# A minibinder for a muramoyltetrapeptide carboxypeptidase domain protein

The target is the muramoyltetrapeptide carboxypeptidase domain protein from Anaeroglobus geminatus.

Target sequence: MPEGCKLTALIPGTATGILAGGNLSIIASLAGTPYALQGKGKILVLEDVNEPSYKIDRMLNQLWQSGLLQDVEAIAYGNFINCPADPGDFTTEEILAYYAALAGKPAIKGLPVGHGTENATLPLGTKALLQSDKENATLAFIEPALHT

Starting binder: EDFKEIIKSANENGKLSASSAELSFNDGIYMLSFTATVNDEEYRFLIIRSKPFSEEEIKIIALAIEEKGDKDADSIFDAISEFLFELR

Structure prediction before any mutation:
């Protein structure tokens, strides 16, 4: 609904994979380098803070051009805090939906992850399930509680 | 409240920690978490989704973890996926 962060399905589908990703600006800066995120087998988590929507657009386009968005099993958008559009620009919400549709991968948005104070910390590198349909956006994962 | 008793009743072997179980709702986001012990290692299970958990779903999740308490997190995760999310 209209208040606060809302967990929402974007592109229907179900996928399993390894949680990977993080800050969109950092992920995009590594595209085309030896340190680029490898998308095959991954559920891609993306979030950012304090970036205007046109930069979000540019960075997602870079991930599309590099092949990352086509390679991942699914896309899970976290919080995009203070990511406004200038007048006449597409909103960040519209841009997120556009690139999920362009990639054609199961996608959800509004996960409580990112740079906010109420966000969960996701255990990157763990196996996860993403489910997306009109009435259900789900991310499930299992992590060791004690690691040695 | 009721979900902790559901987890406790599904826990035939003492592997599930009902005391660690949390079910919460905030701004349209439902979160279910708890811990289980598998072969002397503890695992945290977290499910975040946009619709509420029914008692039946919570029970199936707990039973899947209890029944698939074999050797690794992947087996438990696959069981949860198979029973609740209908991944086939």
């Amino acid at each position: 609904m209209p208040e606060g962060c809302k967990l929402t399905a974007l592109i229907p589908g179900t996928a399993t994979g390894i949680l990977a990703g993080g800050n969109l600006s950092i992920i995009a800066s590594l595209a085309g380098t030896p340190y680029a995120l490898q998308g095959k087998g991954k559920i891609l988590v993306l979030e950012d803070v304090n970036e205007p929507s046109y930069k979000i657009d540019r960075m997602l386009n870079q991930l599309w051009q590099s092949g990352l968005l086509q390679d991942v099993e699914a896309i899970a958008y976290g919080n995009f805090i203070n990511c406004p559009a200038d007048p006449g620009d597409f909103t960040t919400e519209e841009i997120l939906a556009y690139y999920a549709a362009l990639a054609g991968k199961p996608a959800i948005k509004g996960l409580p992850v990112g740079h906010g104070t109420e966000n969960a910390t996701l255990p990157l590198g763990t196996k996860a399930l993403l489910q997306s349909d009109k009435e259900n956006a789900t991310l499930a994962f299992i992590e060791p509680a004690l690691h040695t | 409240e009721d979900f902790k008793e559901i987890i406790k009743s599904a826990n035939e072997n003492g592997k599930l920690s009902a005391s660690s179980a949390e079910l919460s709702f905030n701004d349209g986001i439902y979160m279910l978490s708890f811990t289980a012990t598998v072969n002397d290692e503890e695992y945290r299970f977290l499910i975040i989704r946009s619709k509420p958990f029914s008692e039946e779903e919570i029970k199936i999740i707990a039973l899947a973890i209890e029944e698939k308490g074999d050797k690794d997190a992947d087996s438990i995760f696959d069981a949860i996926s198979e029973f609740l999310f209908e991944l086939r």

All structures here are predicted, and every binding outcome is computed from their interfaces rather than measured.

## The binder's strand 3 and helix 3

Trial 1 makes Y43M, F45A and L46M in the starting binder, our first parent, and predicted affinity is retained. All three lie in strand 3, which pairs backbone to backbone with a target strand. M43 keeps the tyrosine's contacts with target I142 and P144, M46 meets target F141 as leucine does, and A45 only grazes target I142. The ring at 45 therefore seems dispensable here. Only an improvement replaces the parent, so nothing carries forward.

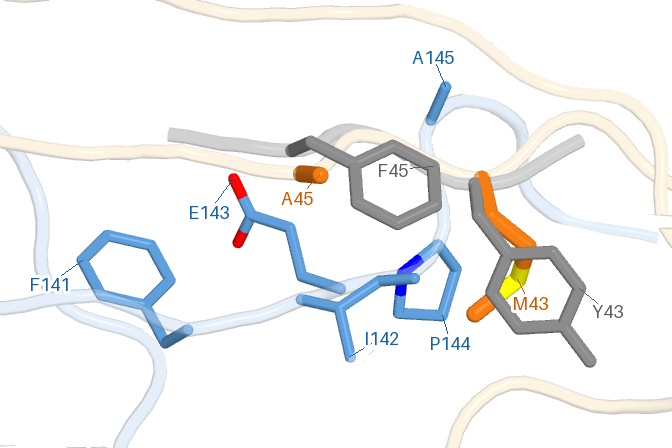
Y43M and F45A beside target F141 to A145, with old side chains gray, new ones orange and target residues blue. Only one of the repeated predictions is pictured each time, with dashes for its possible hydrogen bonds; a bond that most other predictions lack is treated as absent in the text.

In trial 2, F77M and S81T make no real difference to modelled binding, and the parent stays. On helix 3, M77 covers much of the phenylalanine's patch, including target K127, L129 and I142, while T81 makes fuller contact with target L129. Another hydrophobic side chain can apparently serve at 77.

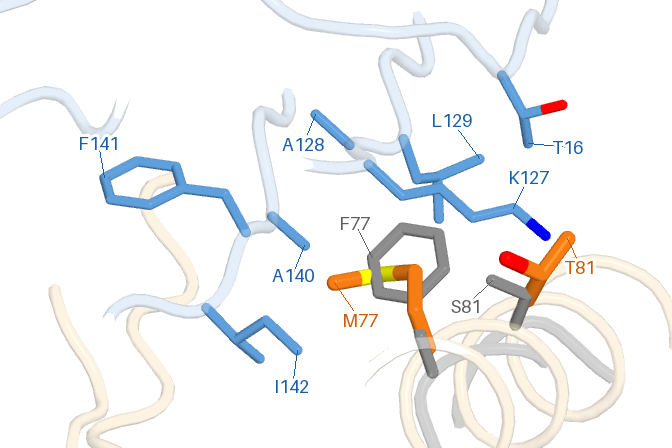
F77M and S81T with target K127, L129 and I142.

Trial 3 brings F45M and S81Y; the binder is expected to bind as before. M45 still rests on target I142, and Y81 lies against target T16 and L129, where serine only brushes L129. Covering more surface need not help, and neither substitution is kept.

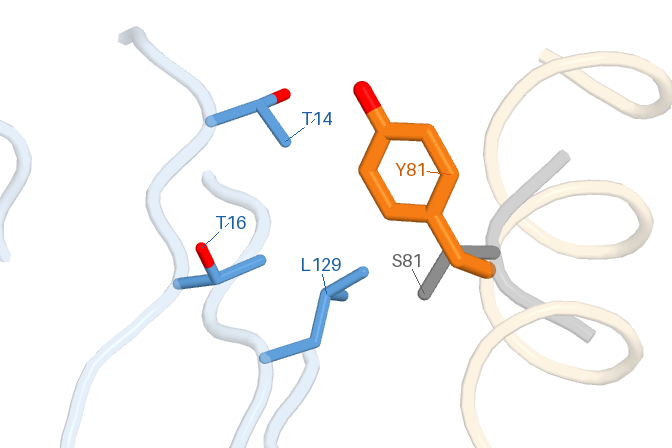
S81Y with target T14, T16 and L129.

## Along the paired strands

Trial 4 changes the binder by L16V, A36I and L46M, and predicted binding is enhanced. Loop position 16 makes no lasting target contact, I36 in strand 2 just reaches target I142, and M46 preserves the backbone hydrogen bonding and packing with target F141. These contacts do not explain the gain or single out its source. All three substitutions enter the new parent.

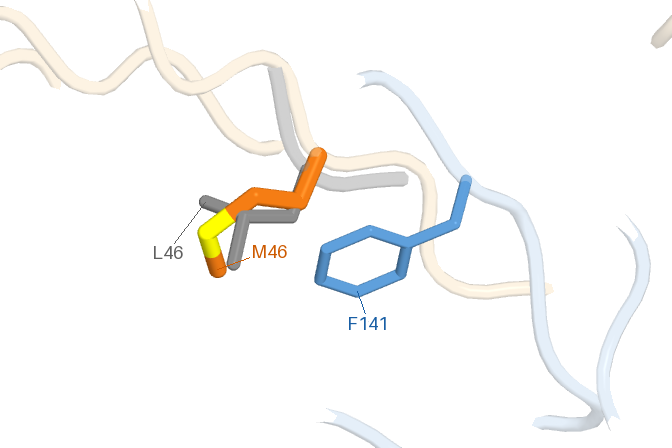
L46M beside target F141.

The I48K, S50V variant of trial 5 appears, in the model, to bind less strongly than the parent and is set aside. K48 loses the isoleucine's packing against target P112. In the loop after strand 3, V50 keeps its backbone pairing but lacks the hydroxyl that bonds to the backbone of target A137. Either a charge at a nonpolar site or the missing hydroxyl could be responsible.

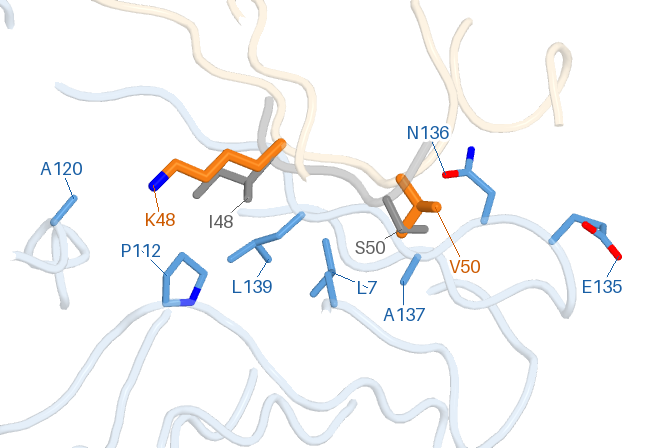
I48K and S50V with target L7, P112, A137 and L139.

With F45G and D72N in trial 6, computed affinity diminishes, and the parent stands. Its F45 rests on target A140, whereas G45 only skims target F141 and I142. Loop position 72 stays off the interface. Glycine's flexibility may loosen the pairing strand, although D72N could also contribute.

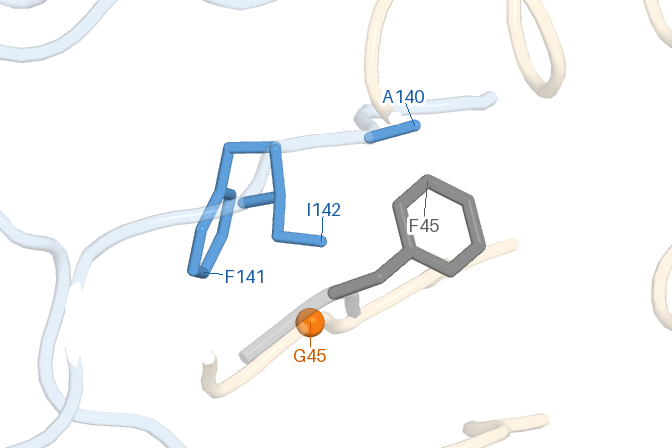
F45G with target A140, F141 and I142.

In trial 7, E42T and D74E make modelled binding worse and are dropped. T42 retains backbone pairing with target A145 and adds packing there. On helix 3, however, E74 loses the aspartate's salt bridge to target K127. A longer side chain may misplace an otherwise suitable charge.

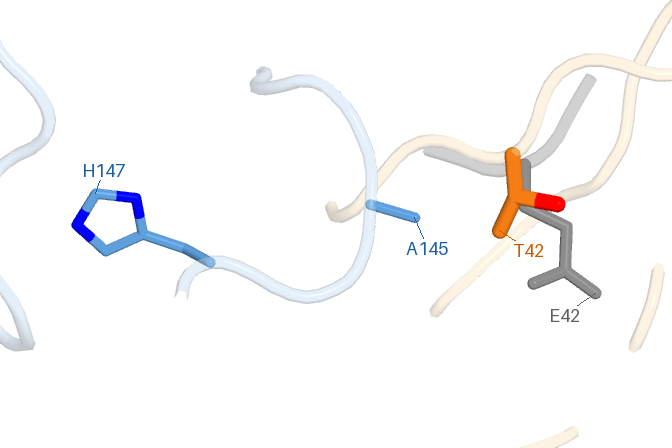
E42T with target A145 and H147.

Trial 8 brings Y43R, R44A and I48L; the binder is now expected to bind less readily, so none is kept. R43 gains a hydrogen bond to the backbone of target E143, and A44 stays paired with that residue, but binder E42 loses its pairing with target A145. L48 trades target P112 for F141. Fraying of the strand or altered packing could explain the decline.

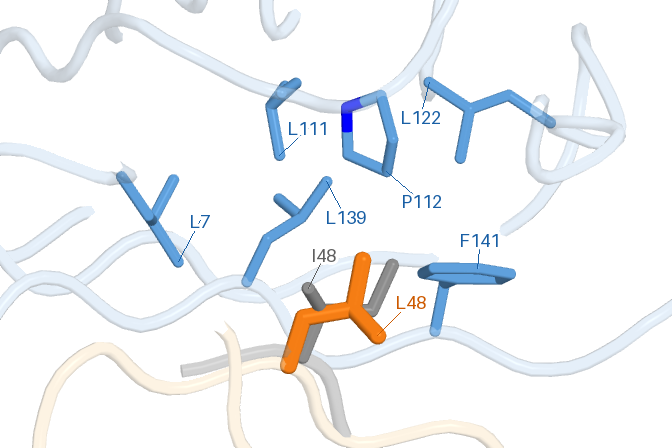
I48L with target P112, L139 and F141.

Trial 9 changes strand 3 by R44F, F45W and R49Q, and predicted binding is impaired. F44 remains paired with target E143, W45 shifts from target A140 to I142, and Q49 adds hydrogen bonds to target N136 and T138. The contacts offer no clear cause, and the parent is unchanged.

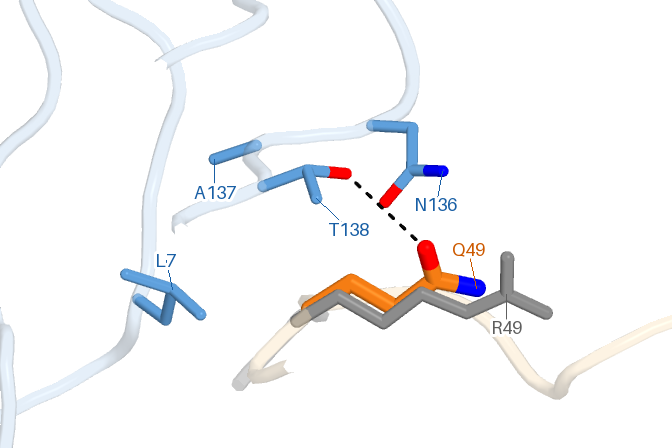
R49Q with target N136, A137 and T138.

The M46L, L63I variant of trial 10 is predicted to bind less strongly than the parent and is discarded. Leucine and methionine make the same kinds of contact with target F141, and position 63, in helix 2, has no stable target contact. Together with trial 4, this hints that flexible methionine suits 46, but neither trial isolates it.

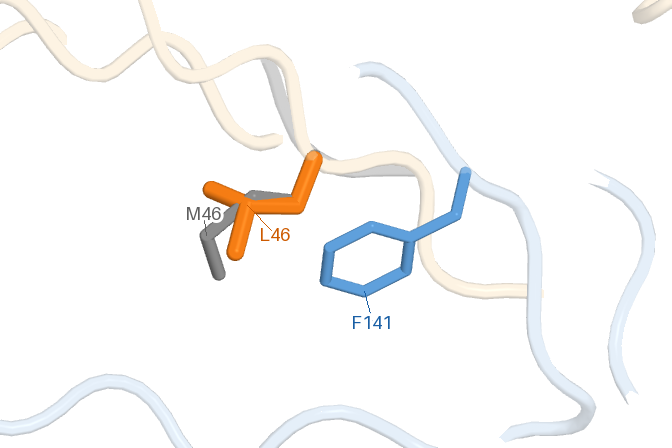
M46L beside target F141.

With I29V, M46P and K51E in trial 11, computed affinity falls sharply, and the parent remains. V29 still meets target L7 and P112, E51 still meets target N136, and P46 is modelled as paired with target F141. The contacts thus reveal little. Proline lacks an amide hydrogen and restricts the backbone, which makes it a plausible culprit in mid-strand.

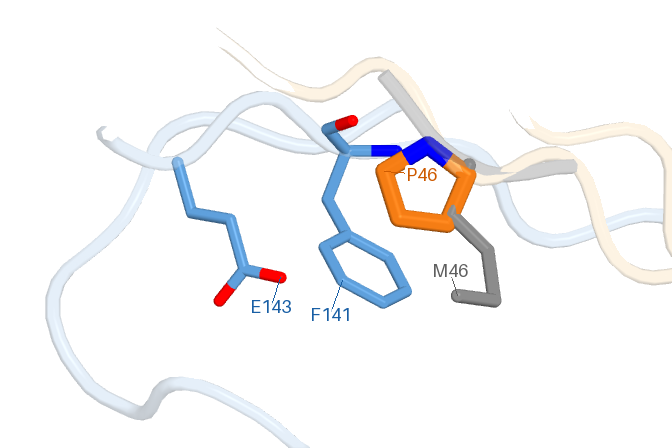
M46P with target F141 and E143.

## Helix 3 and the loop after strand 3

In trial 12, F45A and L84Y make modelled binding better. On helix 3, L84 touches only target L129; Y84 also reaches target Q131 and T138, with a backbone hydrogen bond to Q131. A45 gives up packing on target A140, while binder S50 gains hydrogen bonds to target N136. The tyrosine's wider coverage of a partly polar surface is a likely explanation, though it is not tested alone. Both substitutions join the parent.

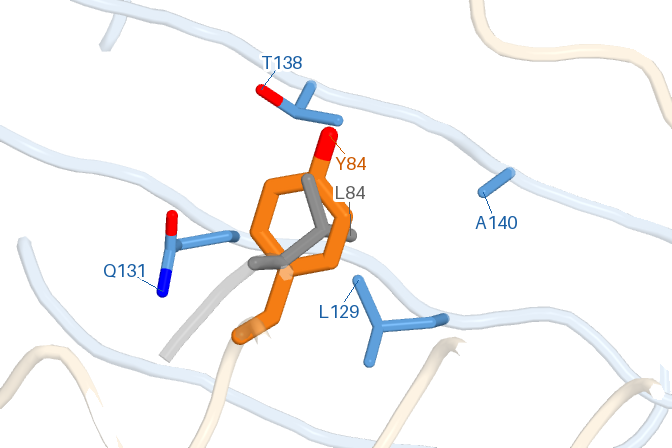
L84Y with target L129, Q131 and T138.

Trial 13 brings K51N and F77Q; the binder is now expected to bind far less readily, and both are dropped. F77 spans target T16, K127, A128, L129 and I142. Q77 hydrogen-bonds to the target backbone but packs against target K127 alone, and the salt bridge from binder D74 disappears. Binder positions 50 and 51 also lose hydrogen bonds to target N136. The new polar contacts probably cannot repay the lost hydrophobic burial.

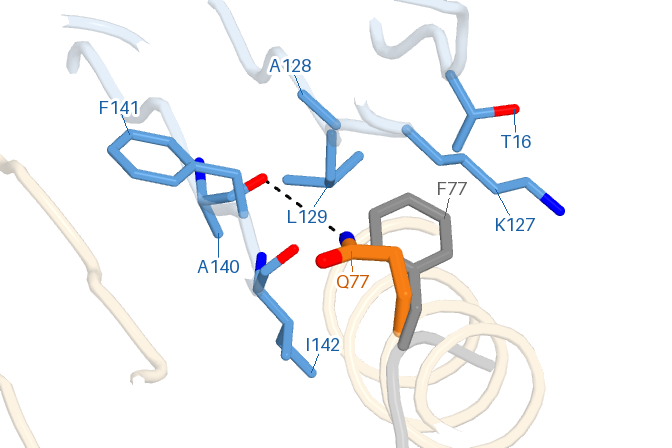
F77Q with target T16, K127, L129 and I142.

Trial 14 changes the binder by S50N, D72S and R88Q, and weaker binding is predicted. N50 bonds to the backbones of target L7 and A137 but loses the serine's hydrogen bonds to target N136; binder K51 loses its bond there too. Position 72 stays clear of the target, and Q88 gains a hydrogen bond to target T14. The disturbed loop is a likely cause, and the parent stays.

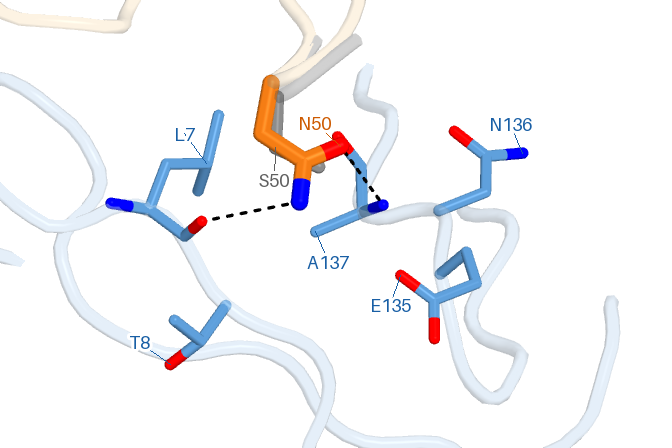
S50N with target L7, N136 and A137.

The D40G, Y43M, S50N variant of trial 15 appears, in the model, to bind less strongly than the parent and is not kept. Loop position 40 makes no lasting target contact, and M43 extends from target I142 to E143 and P144. Again, binder N50 and K51 lack the hydrogen bonds to target N136, suggesting that compact serine fits this loop better.

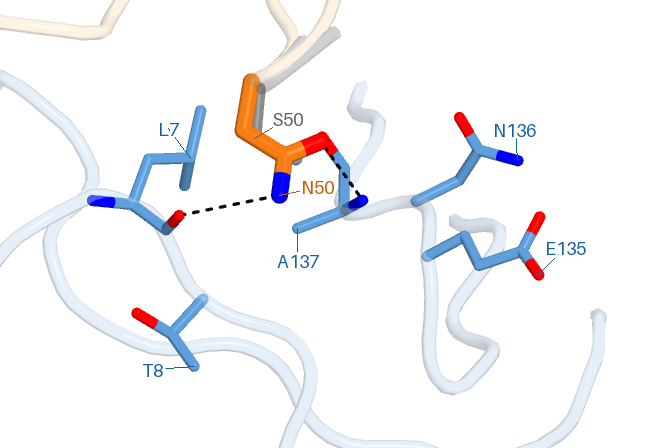
S50N beside target L7, T8 and E135 to A137.

With only Y43M and S50N in trial 16, computed affinity drops far below that of the parent, which is retained. Both residues make the same contacts as in trial 15. Omitting D40G thus deepens the loss, for no evident reason at the interface. S50N is common to these three declines, although never tested singly.

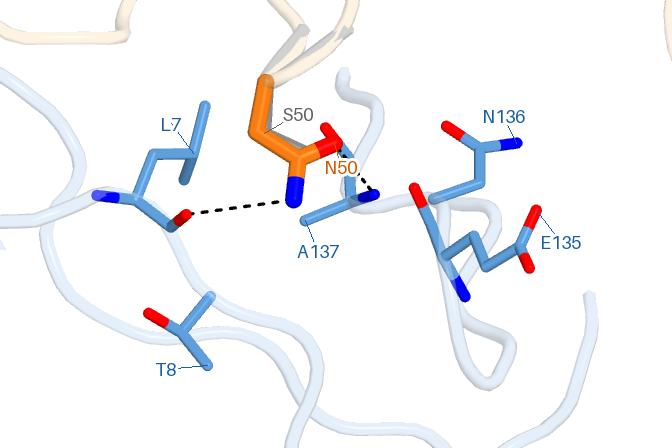
S50N with target L7, E135, N136 and A137.

## The edges of the interface

In trial 17, T35R, E42P and R88Q make modelled binding worse and are set aside. Position 35 remains off the interface, P42 stays paired with target A145, and Q88 rests on target Q131. Elsewhere, binder D74 loses its salt bridge to target K127 and binder Y84 its hydrogen bond to target Q131, so the harm may be indirect.

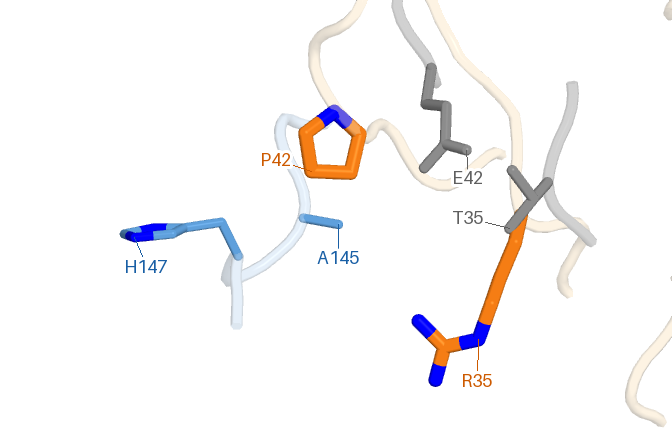
E42P and T35R, with target A145 and H147.

Trial 18 brings Y43I, Y84H and F85W; the binder is now expected to bind less readily, and the parent stands. I43 hardly reaches target I142, and H84 gains a hydrogen bond to target Q131 but leaves T138. Where F85 covers target T14, A15, T16 and L129, the larger W85 meets only T14. Poorer packing at any of these sites could account for the result.

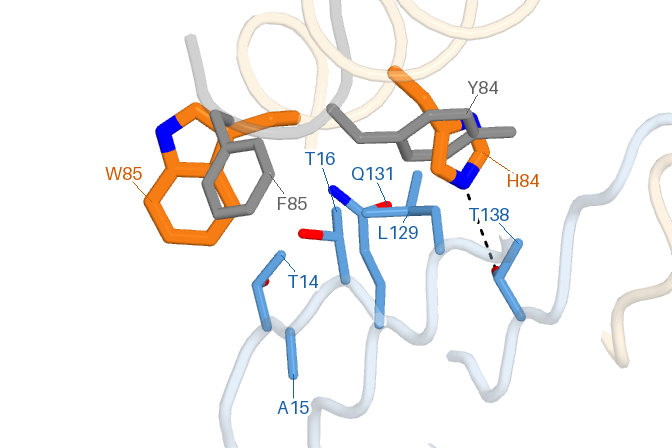
Y84H and F85W with target T14 to T16, L129, Q131 and T138.

## The whole interface

The best design comes from trial 12 and carries L16V, A36I, F45A, L46M and L84Y. Its modelled interface is confident, and it is predicted to bind better than the starting binder.

Final binder: EDFKEIIKSANENGKVSASSAELSFNDGIYMLSFTITVNDEEYRAMIIRSKPFSEEEIKIIALAIEEKGDKDADSIFDAISEFYFELR

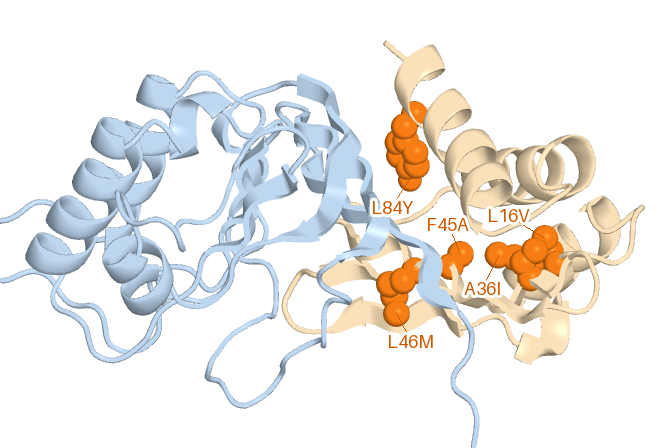
The final complex, with the target pale blue, the binder pale orange and side chains that differ from the start as orange spheres.

The predictions favor a binder whose positions 42, 44, 46, 48 and 50 pair through the backbone with target A145, E143, F141, L139 and A137. Along this stretch they favor methionine at 46 against target F141, isoleucine at 48, and serine at 50 for hydrogen bonding to target N136 and A137. Alanine suffices at 45, and binder I29 covers target L7 and P112.

On helix 3, they favor a large hydrophobic residue at 77, either phenylalanine or methionine, with tyrosine at 84 and phenylalanine at 85, all gathered around target L129. Aspartate at 74 supplies the salt bridge to target K127.

They disfavor designs with glycine or proline in the pairing strand, lysine at 48, asparagine or valine at 50, or polar glutamine at 77. Because the substitutions come in groups, each of these preferences is an inference. Across the trials, new hydrogen bonds appear to be a poor exchange for established packing or the hydrogen bonding around binder S50.